# Shaping a nanobody against bacterial ribonuclease H

This site on bacterial ribonuclease H poses a problem of mixed chemistry. Its helices expose alanine, valine and leucine beside serines and polar backbone groups. A binder must cover the nonpolar surface while compensating any polar group it cuts off from water.

Target sequence: MKSVKLFSDGSCLGNPGAGGWAYILQYGDAIKKASGAEAMTTNNQMELTAAIMGLSALKQPCRVELFTDSEYVVKAISSWLAKWVATDFKGKKNADLWRRYLAAAAPHEIKASWVKGHAGHPQNEECDAMARAAAEAIKG

Starting nanobody: EVQLVESGGGLVQPGRSLTLSCAASGFILRRALSGWYRQAPGKQRELVAAIVGFSTAYADSVKGRFTISRDNAKNSIYLQMNSLRPEDTALYYCAAYDFLTKEEYWGQGTQVTVSS

Backbone model:
């Protein structure tokens, strides 16, 4: 099973408003990057979408270290998600996106790590820049 | 064919401990929501503990006493049951939910009886 690093970030120019997501997948020297935009979305939705899109790009089961500055994403993956699924997301936002996450994550072994935003983490700073650029582009 | 096989149940005195085991075949547990449910006579089946990835959940009545764990190499989950009480008496089921196929899998259950 390959060990990969996934860096993800979301950006939203209003909350709600125009938003962007980005990821960087890293396996040794191999790097894959992508970004996208949504015209009407939220910060948490873009943060989660970035993780979903990065996981969905993997072509085989991997051991994934996910790095994000989203406490929402990290706490859900590391702590909250089992209860949310067991209660069918009663009273929780973004249930459909979380179900997409669970499907995308299912082949993989995921460990989420929180990184402090703007603290000199190059890959996450690059993801922030890509996500923001995507949000600005769709905003017009 | 998917099979979930529970073991480790039995009759124990209040305050004692038991460890339940659930071994899976035909399915990889780490890829699912998996966990333990229990049903006492005349009651609805209830969640005891669940695990997905590194996330765990517990029923309020068992928090601090029970611990779910997963051994990926053995494709098994466990329920460590400490400080057992008579109200923990139930048939305990191992269950798994596959997010990709949306299939539910259930074991046959193992009886835990807490009585003096």
């Amino acid at each position: 099973m390959k060990s990969v690093k996934l860096f993800s970030d979301g950006s939203c120019l209003g909350n709600p408003g125009a938003g962007g997501w980005a990821y960087i997948l890293q396996y040794g020297d191999a790097i894959k990057k992508a970004s996208g935009a949504e015209a009407m979305t939220t910060n948490n939705q873009m943060e989660l979408t970035a993780a979903i899109m990065g996981l969905s790009a993997l072509k085989q089961p991997c051991r994934v270290e996910l790095f994000t500055d989203s406490e929402y994403v990290v706490k859900a993956i590391s702590s909250w998600l089992a209860k949310w699924v067991a209660t069918d997301f009663k009273g929780k936002k973004n249930a459909d996106l979380w179900r997409r996450y669970l499907a995308a994550a299912a082949p993989h072994e995921i460990k989420a790590s929180w990184v402090k935003g703007h603290a000199g983490h190059p890959q996450n700073e690059e993801c922030d820049a890509m996500a923001r650029a995507a949000a600005e582009a769709i905003k017009g | 064919e998917v099979q979930l096989v529970e073991s480790g149940g039995g009759l124990v005195q209040p305050g004692r401990s038991l460890t339940l085991s659930c071994a899976a075949s035909g399915f990889i547990l780490r890829r699912a929501l998996s966990g333990w449910y229990r049903q006492a006579p005349g009651k609805q089946r209830e969640l005891v503990a669940a695990i997905v990835g590194f996330s765990t959940a517990y029923a309020d009545s068992v928090k601090g006493r029970f611990t779910i764990s997963r051994d990926n190499a053995k494709n098994s989950i466990y329920l460590q049951m400490n400080s057992l009480r008579p109200e923990d008496t139930a048939l305990y089921y191992c269950a798994a939910y596959d997010f990709l196929t949306k299939e539910e899998y259930w074991g046959q259950g193992t009886q835990v009886t807490v009585s003096s």

All structures and binding outcomes here are computed, not measured. Residues are numbered sequentially along each chain, without an antibody numbering scheme.

Initially, the binder's CDR1 loop rests Arg31 on target Ala106 and Leu33 on target Val85. CDR2 covers target Ser79 and Leu81 to Lys83, while CDR3 meets target Val85, Leu102, Ala103 and Ala106. Each mutant is made from, and compared with, the best design so far, called the incumbent.

## S55K

Can you tell whether S55K improves predicted affinity?

Result: No, it drops sharply. In CDR2, binder Ser55 hydrogen-bonds to the backbone of target Ser79, Leu81 and Ala82. Lysine is probably too long to replace it, and the mutant has no reliable pose.

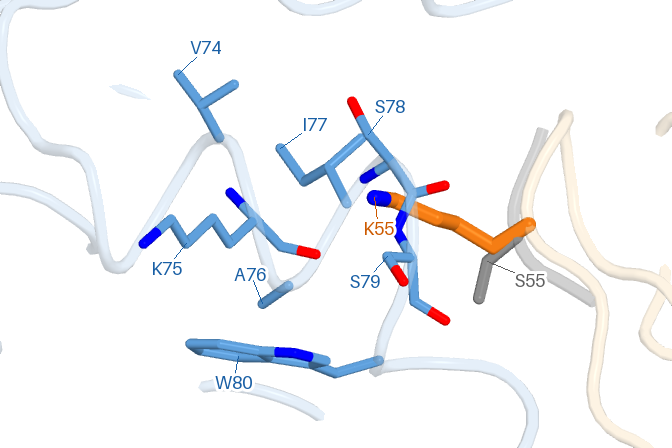
S55K overlaid on the earlier pose near target Ser78 and Ser79, with the old side chain gray, the new orange and target residues blue. The close-ups each come from a single predicted structure, whose polar contacts are dashed; a bond that most other predictions lack is treated as absent in the text.

## L33I + S55Y

Is the nanobody predicted to bind better with L33I + S55Y?

Result: No, far worse. Isoleucine reshapes a contact with target Val85, while tyrosine puts a ring where serine's hydroxyl meets the backbone. No dependable placement emerges, and the two effects cannot be separated.

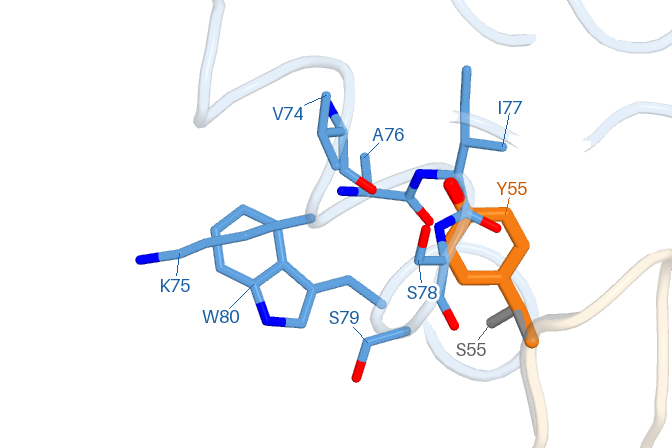
S55Y overlaid on the earlier pose near target Ser78, Ser79 and Trp80.

## S55G + F99N

Does S55G + F99N undermine the incumbent's modelled binding?

Result: Yes, severely. Glycine removes the hydrogen-bonding hydroxyl, and polar asparagine replaces the CDR3 ring lying against target Val85 and Leu102. Either loss could explain why the pose becomes uncertain.

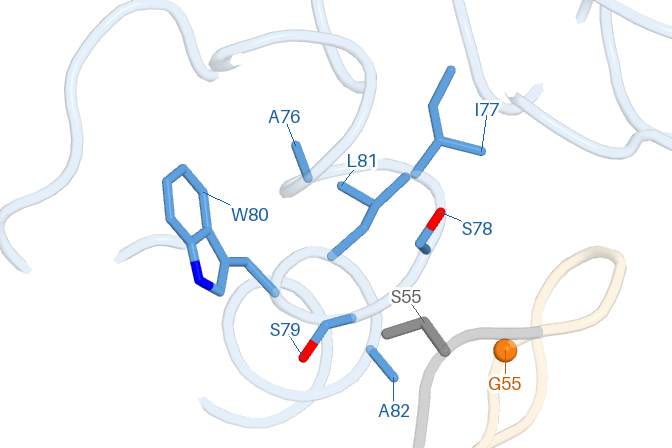
S55G beside target Ser79, Leu81 and Ala82.

## F54I

Would you say F54I raises computed affinity?

Result: Yes, it improves. This CDR2 position trades contact with target Ile110 and Lys111 for contact with target Ser78. The smaller, branched side chain may sit more comfortably against the helix. This mutant becomes the incumbent.

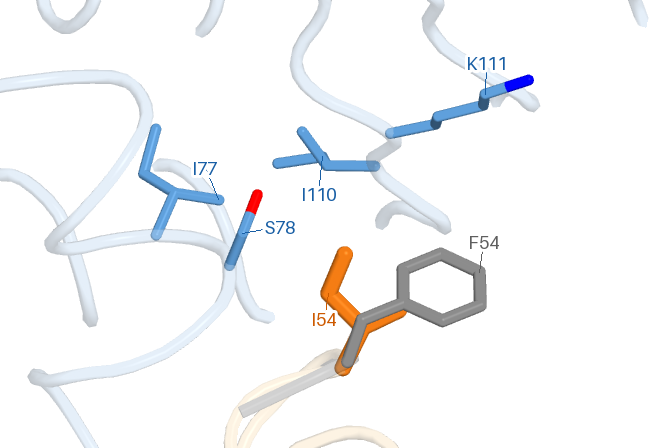
F54I among target Ser78, Ile110 and Lys111.

## L33A + S55R

Is binding expected to be better with L33A + S55R?

Result: No, much worse. Alanine shortens the side chain touching target Val85, and arginine brings length and charge to serine's backbone contact. The mutant finds no convincing placement.

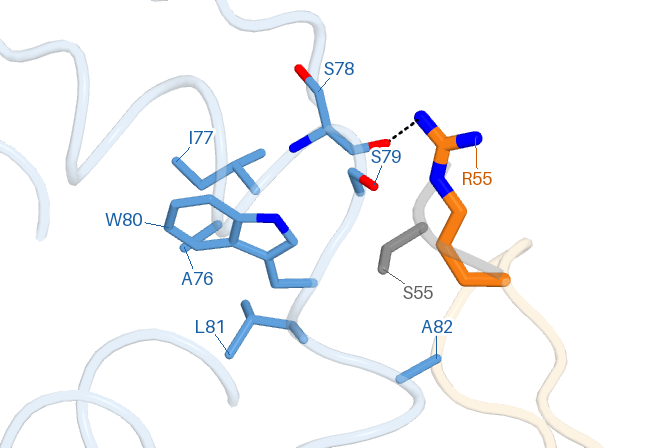
S55R near target Ser79, Leu81 and Ala82.

## A50G + L100F

Does A50G + L100F undercut the incumbent's predicted binding?

Result: Yes, it weakens it. Binder position 50 in CDR2 still only grazes target Ala82, and Phe100 in CDR3 meets target Ala103 as leucine does. These contacts leave the decline unexplained.

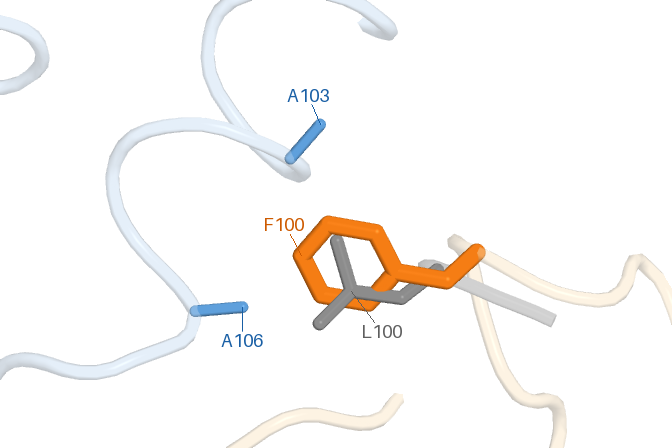
L100F beside target Ala103 and Ala106.

## R31H + I54W

Can you judge whether R31H + I54W improves modelled affinity?

Result: No, it drops. Binder His31 keeps target Ala106 and adds Pro107, but Trp54 merely brushes the surface where isoleucine rests on target Ser78. Binder Arg30 also loses a hydrogen bond to the target's Pro107 backbone. The losses plausibly outweigh the gain.

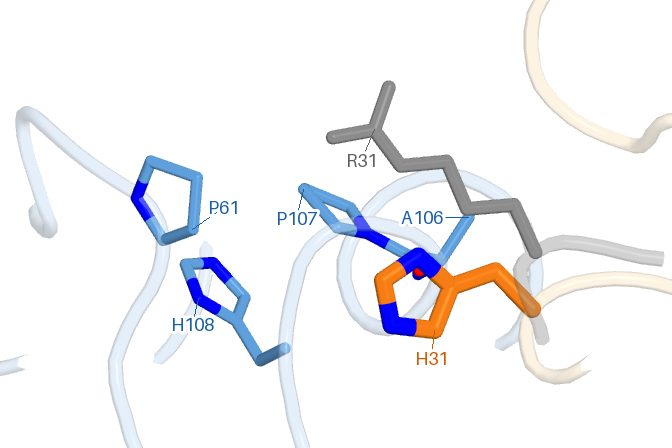
R31H near target Ala106, Pro107 and His108.

## I51R + L100I

Is the nanobody computed to bind better with I51R + L100I?

Result: Yes, far better. Binder position 100 moves from target Ala103 to Ala106 and Pro107, and binder Val52 gains target Val85. Position 51 in CDR2 hardly reaches target Ala82 before or after. Better nonpolar fit is a reasonable inference, though neither mutation is isolated. Both carry forward.

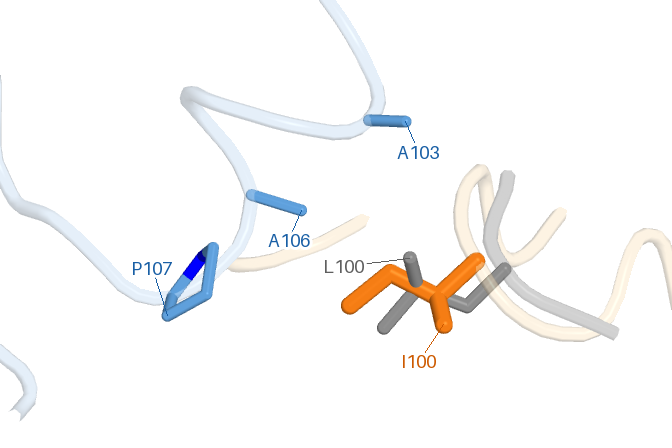
L100I with target Ala103, Ala106 and Pro107.

## R31W + V52Y

Does R31W + V52Y undermine what the incumbent is predicted to do well?

Result: Yes, badly. In the incumbent, Arg31 lies on target Ala106 and Pro107, and Val52 nestles among target Leu81, Ala82 and Val85. Large rings may overcrowd these contacts, but there is no trustworthy pose to inspect.

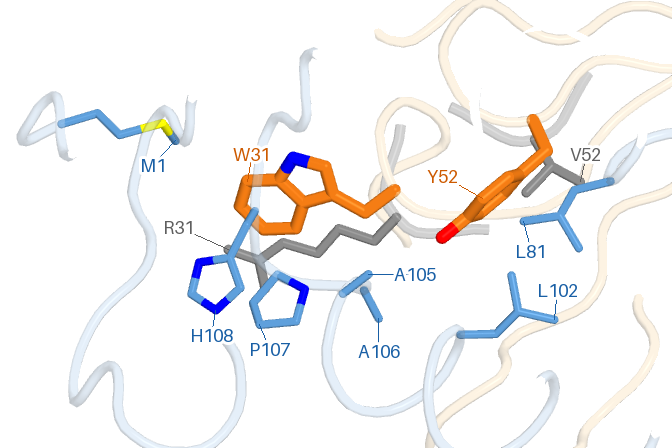
V52Y and R31W with target Leu81, Leu102, Ala106 and Pro107.

## S55W + I100D

Would you expect S55W + I100D to improve predicted affinity?

Result: No, it falls steeply. Tryptophan is unlikely to reproduce serine's compact hydrogen bonds, and aspartate brings charge to nonpolar target Ala106 and Pro107. The binding geometry is left unresolved.

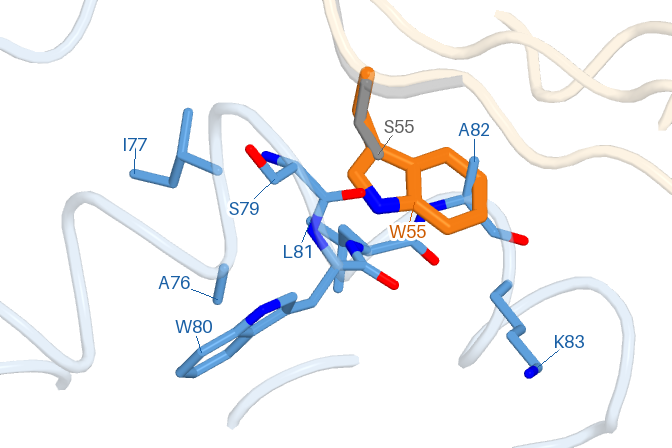
S55W overlaid on the earlier pose near target Ser79, Leu81 and Ala82.

## S55L + I100D

Is modelled binding better with S55L + I100D?

Result: No, far worse. Leucine is smaller than tryptophan, but its side chain cannot hydrogen-bond, and aspartate again replaces a hydrophobic contact. No credible pose results, and either mutation could be responsible.

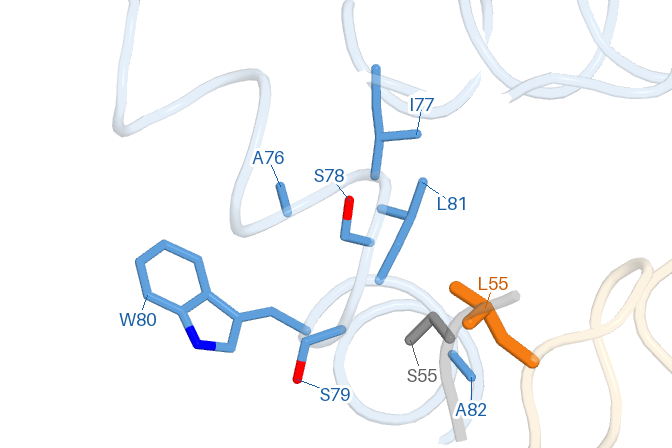
S55L beside target Ser79, Leu81 and Ala82.

## R31W + A50I

Does R31W + A50I erode the incumbent's computed binding?

Result: Yes, it does. Binder Trp31 keeps target Ala106 and Pro107, and Ile50 reaches target Ala82 and Ala86. However, binder Arg30 loses its salt bridge to target Glu109, and binder Phe99 leaves target Val85. Since Trp31 permits a pose here, V52Y seems the likelier disruptor in R31W + V52Y.

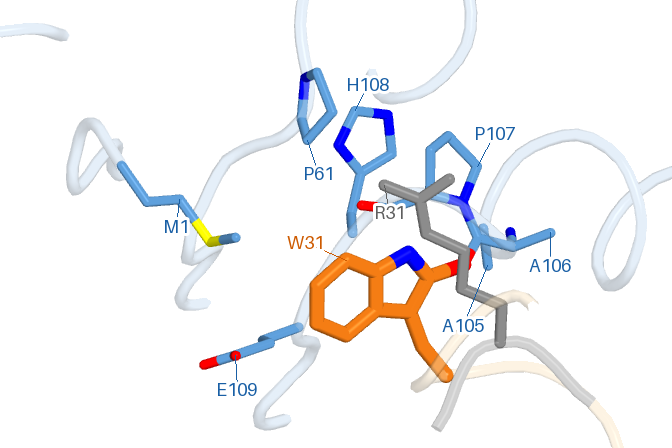
R31W near target Ala106, Pro107 and Glu109.

## A50L

Can you tell whether A50L alone improves predicted affinity?

Result: No, it drops. Binder Leu50 reaches target Ala86, but binder Phe99 again loses target Val85. Extra bulk at position 50 may buy one contact at the expense of a more useful one.

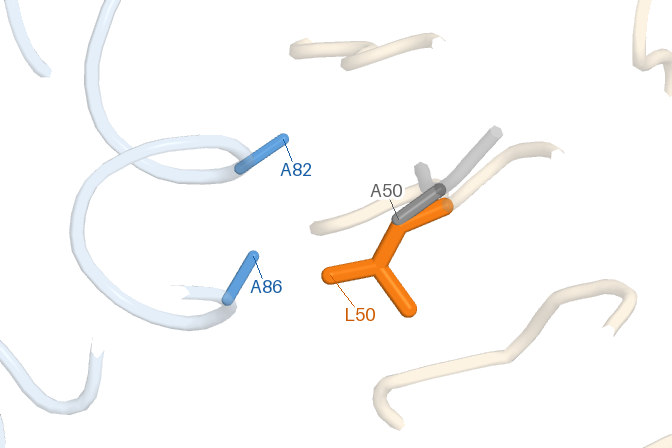
A50L beside target Ala82 and Ala86.

## S55G + F99I

Is the nanobody expected to bind better with S55G + F99I?

Result: No, much worse. Isoleucine keeps binder position 99 hydrophobic, yet the pose is uncertain, as with S55G + F99N. The missing hydroxyl is a shared suspect, although both mutants also lack the aromatic ring.

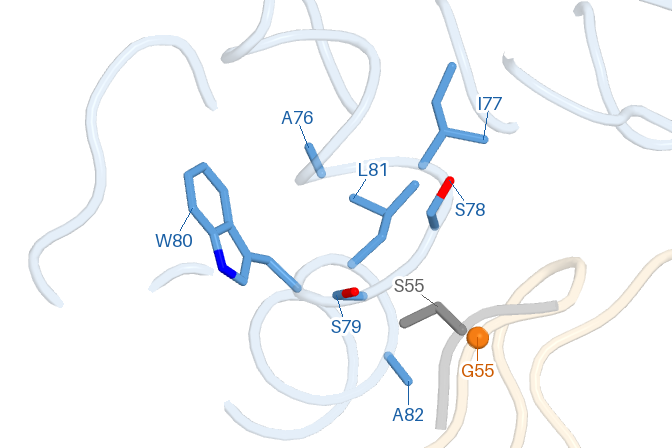
S55G overlaid on the earlier pose near target Ser79, Leu81 and Ala82.

## L33F + T56I

Does L33F + T56I undermine the incumbent's modelled binding?

Result: No, it builds on it. Binder Phe33 keeps target Val85 and adds Ala86, while position 56 in CDR2 still skims target Ser79 and Ala82. Binder Ser55 loses its packing against Ala82 but retains its hydrogen bonds. Broader nonpolar coverage may help, though the mutations are not tested separately. Both join the incumbent.

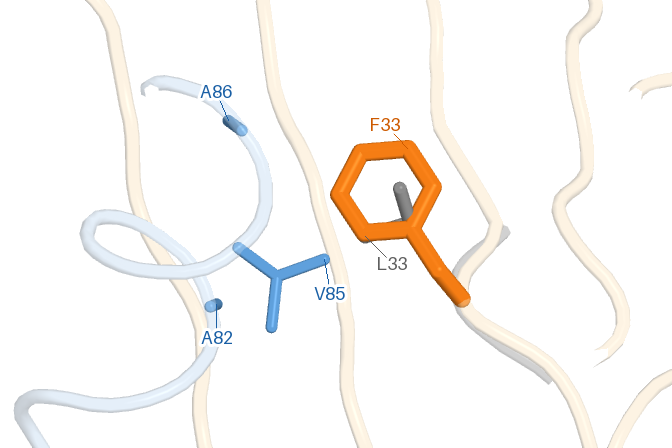
L33F with target Ala82, Val85 and Ala86.

## S55V + I100W

Would you say S55V + I100W improves computed affinity?

Result: No, it drops sharply. Binder Val55 touches target Ser78, Ser79 and Ala82 without serine's hydrogen bonds, while binder Val52 and Ile54 lose target Leu81 and Ser78, respectively. Binder Trp100 spreads beyond target Ala106 to Ala103 and Pro107, and binder Tyr37 gains a hydrogen bond to the target's Ala86 backbone. These gains apparently cannot repay the disruption in CDR2.

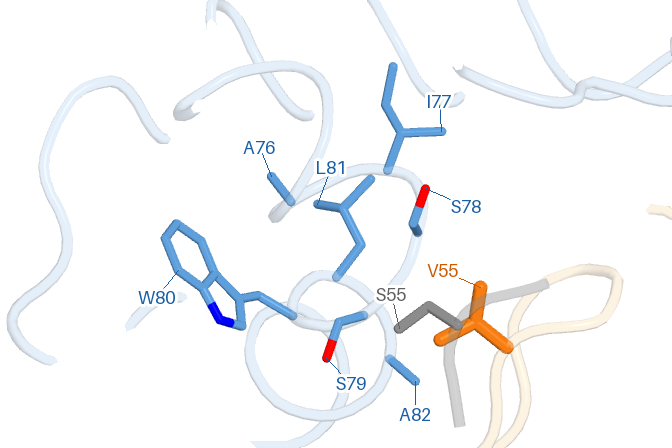
S55V near target Ser78, Ser79 and Ala82.

## V52M + A57E

Is predicted binding better with V52M + A57E?

Result: No, worse. Binder Met52 keeps target Leu81 and Ala82 but swaps Val85 for Leu102. In CDR2, Glu57 retains alanine's contacts with target Ala82 and Lys83 without forming a salt bridge. Altered fit or an unpaired charge may outweigh the extra packing gained by binder Ser55 and Phe99.

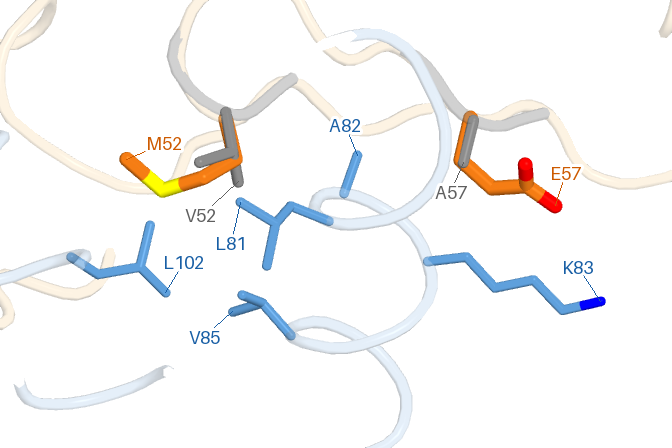
V52M and A57E among target Ala82, Lys83, Val85 and Leu102.

## A57D + F99W

Does A57D + F99W undercut the incumbent's expected binding?

Result: Yes, it weakens it. Binder Trp99 adds target Ala106 to Val85 and Leu102, but binder Phe33 loses target Ala86. Binder Asp57 keeps target Ala82 and Lys83, again without a salt bridge. Either ring bulk or partly buried charge could be the cost.

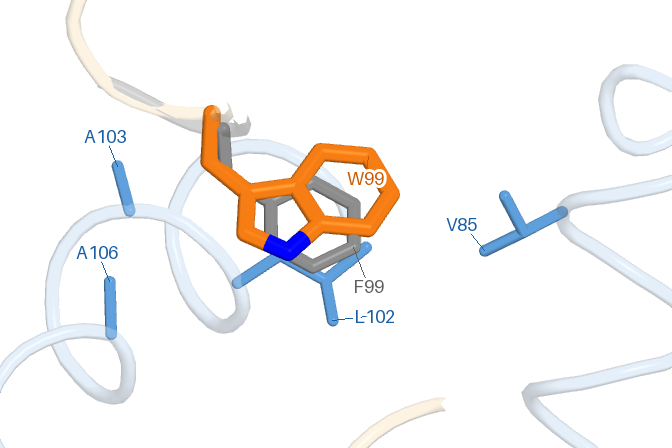
F99W beside target Val85, Leu102 and Ala106.

## What this target wants from a binder

The best design carries L33F + I51R + F54I + T56I + L100I. It has a confidently modelled interface and is predicted to bind far better than the start.

Final sequence: EVQLVESGGGLVQPGRSLTLSCAASGFILRRAFSGWYRQAPGKQRELVAARVGISIAYADSVKGRFTISRDNAKNSIYLQMNSLRPEDTALYYCAAYDFITKEEYWGQGTQVTVSS

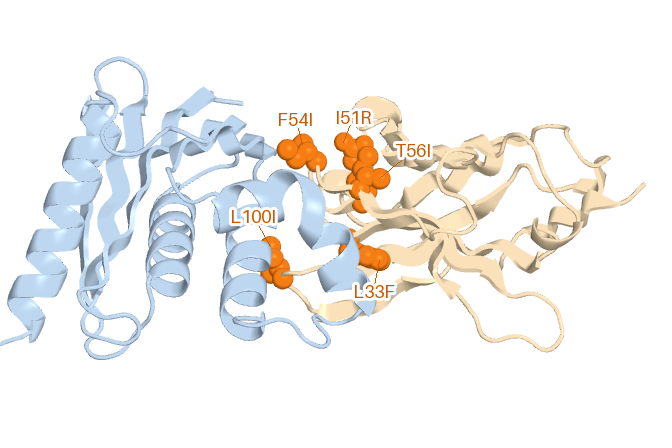
The final complex, with the target pale blue, the binder pale orange and side chains that differ from the start as orange spheres.

Above all, the predictions favor serine at binder position 55, hydrogen-bonded to the backbone of target Ser79, Leu81 and Ala82. Every mutant replacing it fares far worse, although only S55K isolates the position.

Around that anchor, they favor closely fitted nonpolar side chains. Binder Phe33 and Phe99 bring rings to target Val85, and compact Val52 meets target Leu81, Ala82 and Val85. Isoleucines at binder positions 54 and 100 cover target Ser78 and Ala106, respectively, while binder Arg31 lies along target Ala106 and Pro107. Binder Arg51 and Ile56 make little contact, and their contributions remain unknown.

The predictions also favor keeping alanine at binder positions 50 and 57. With the caution that paired mutations require, they argue against acidic residues at 57 or 100 and larger side chains at 52, 54, 99 or 100. On this surface, an added contact is worth judging by what it displaces.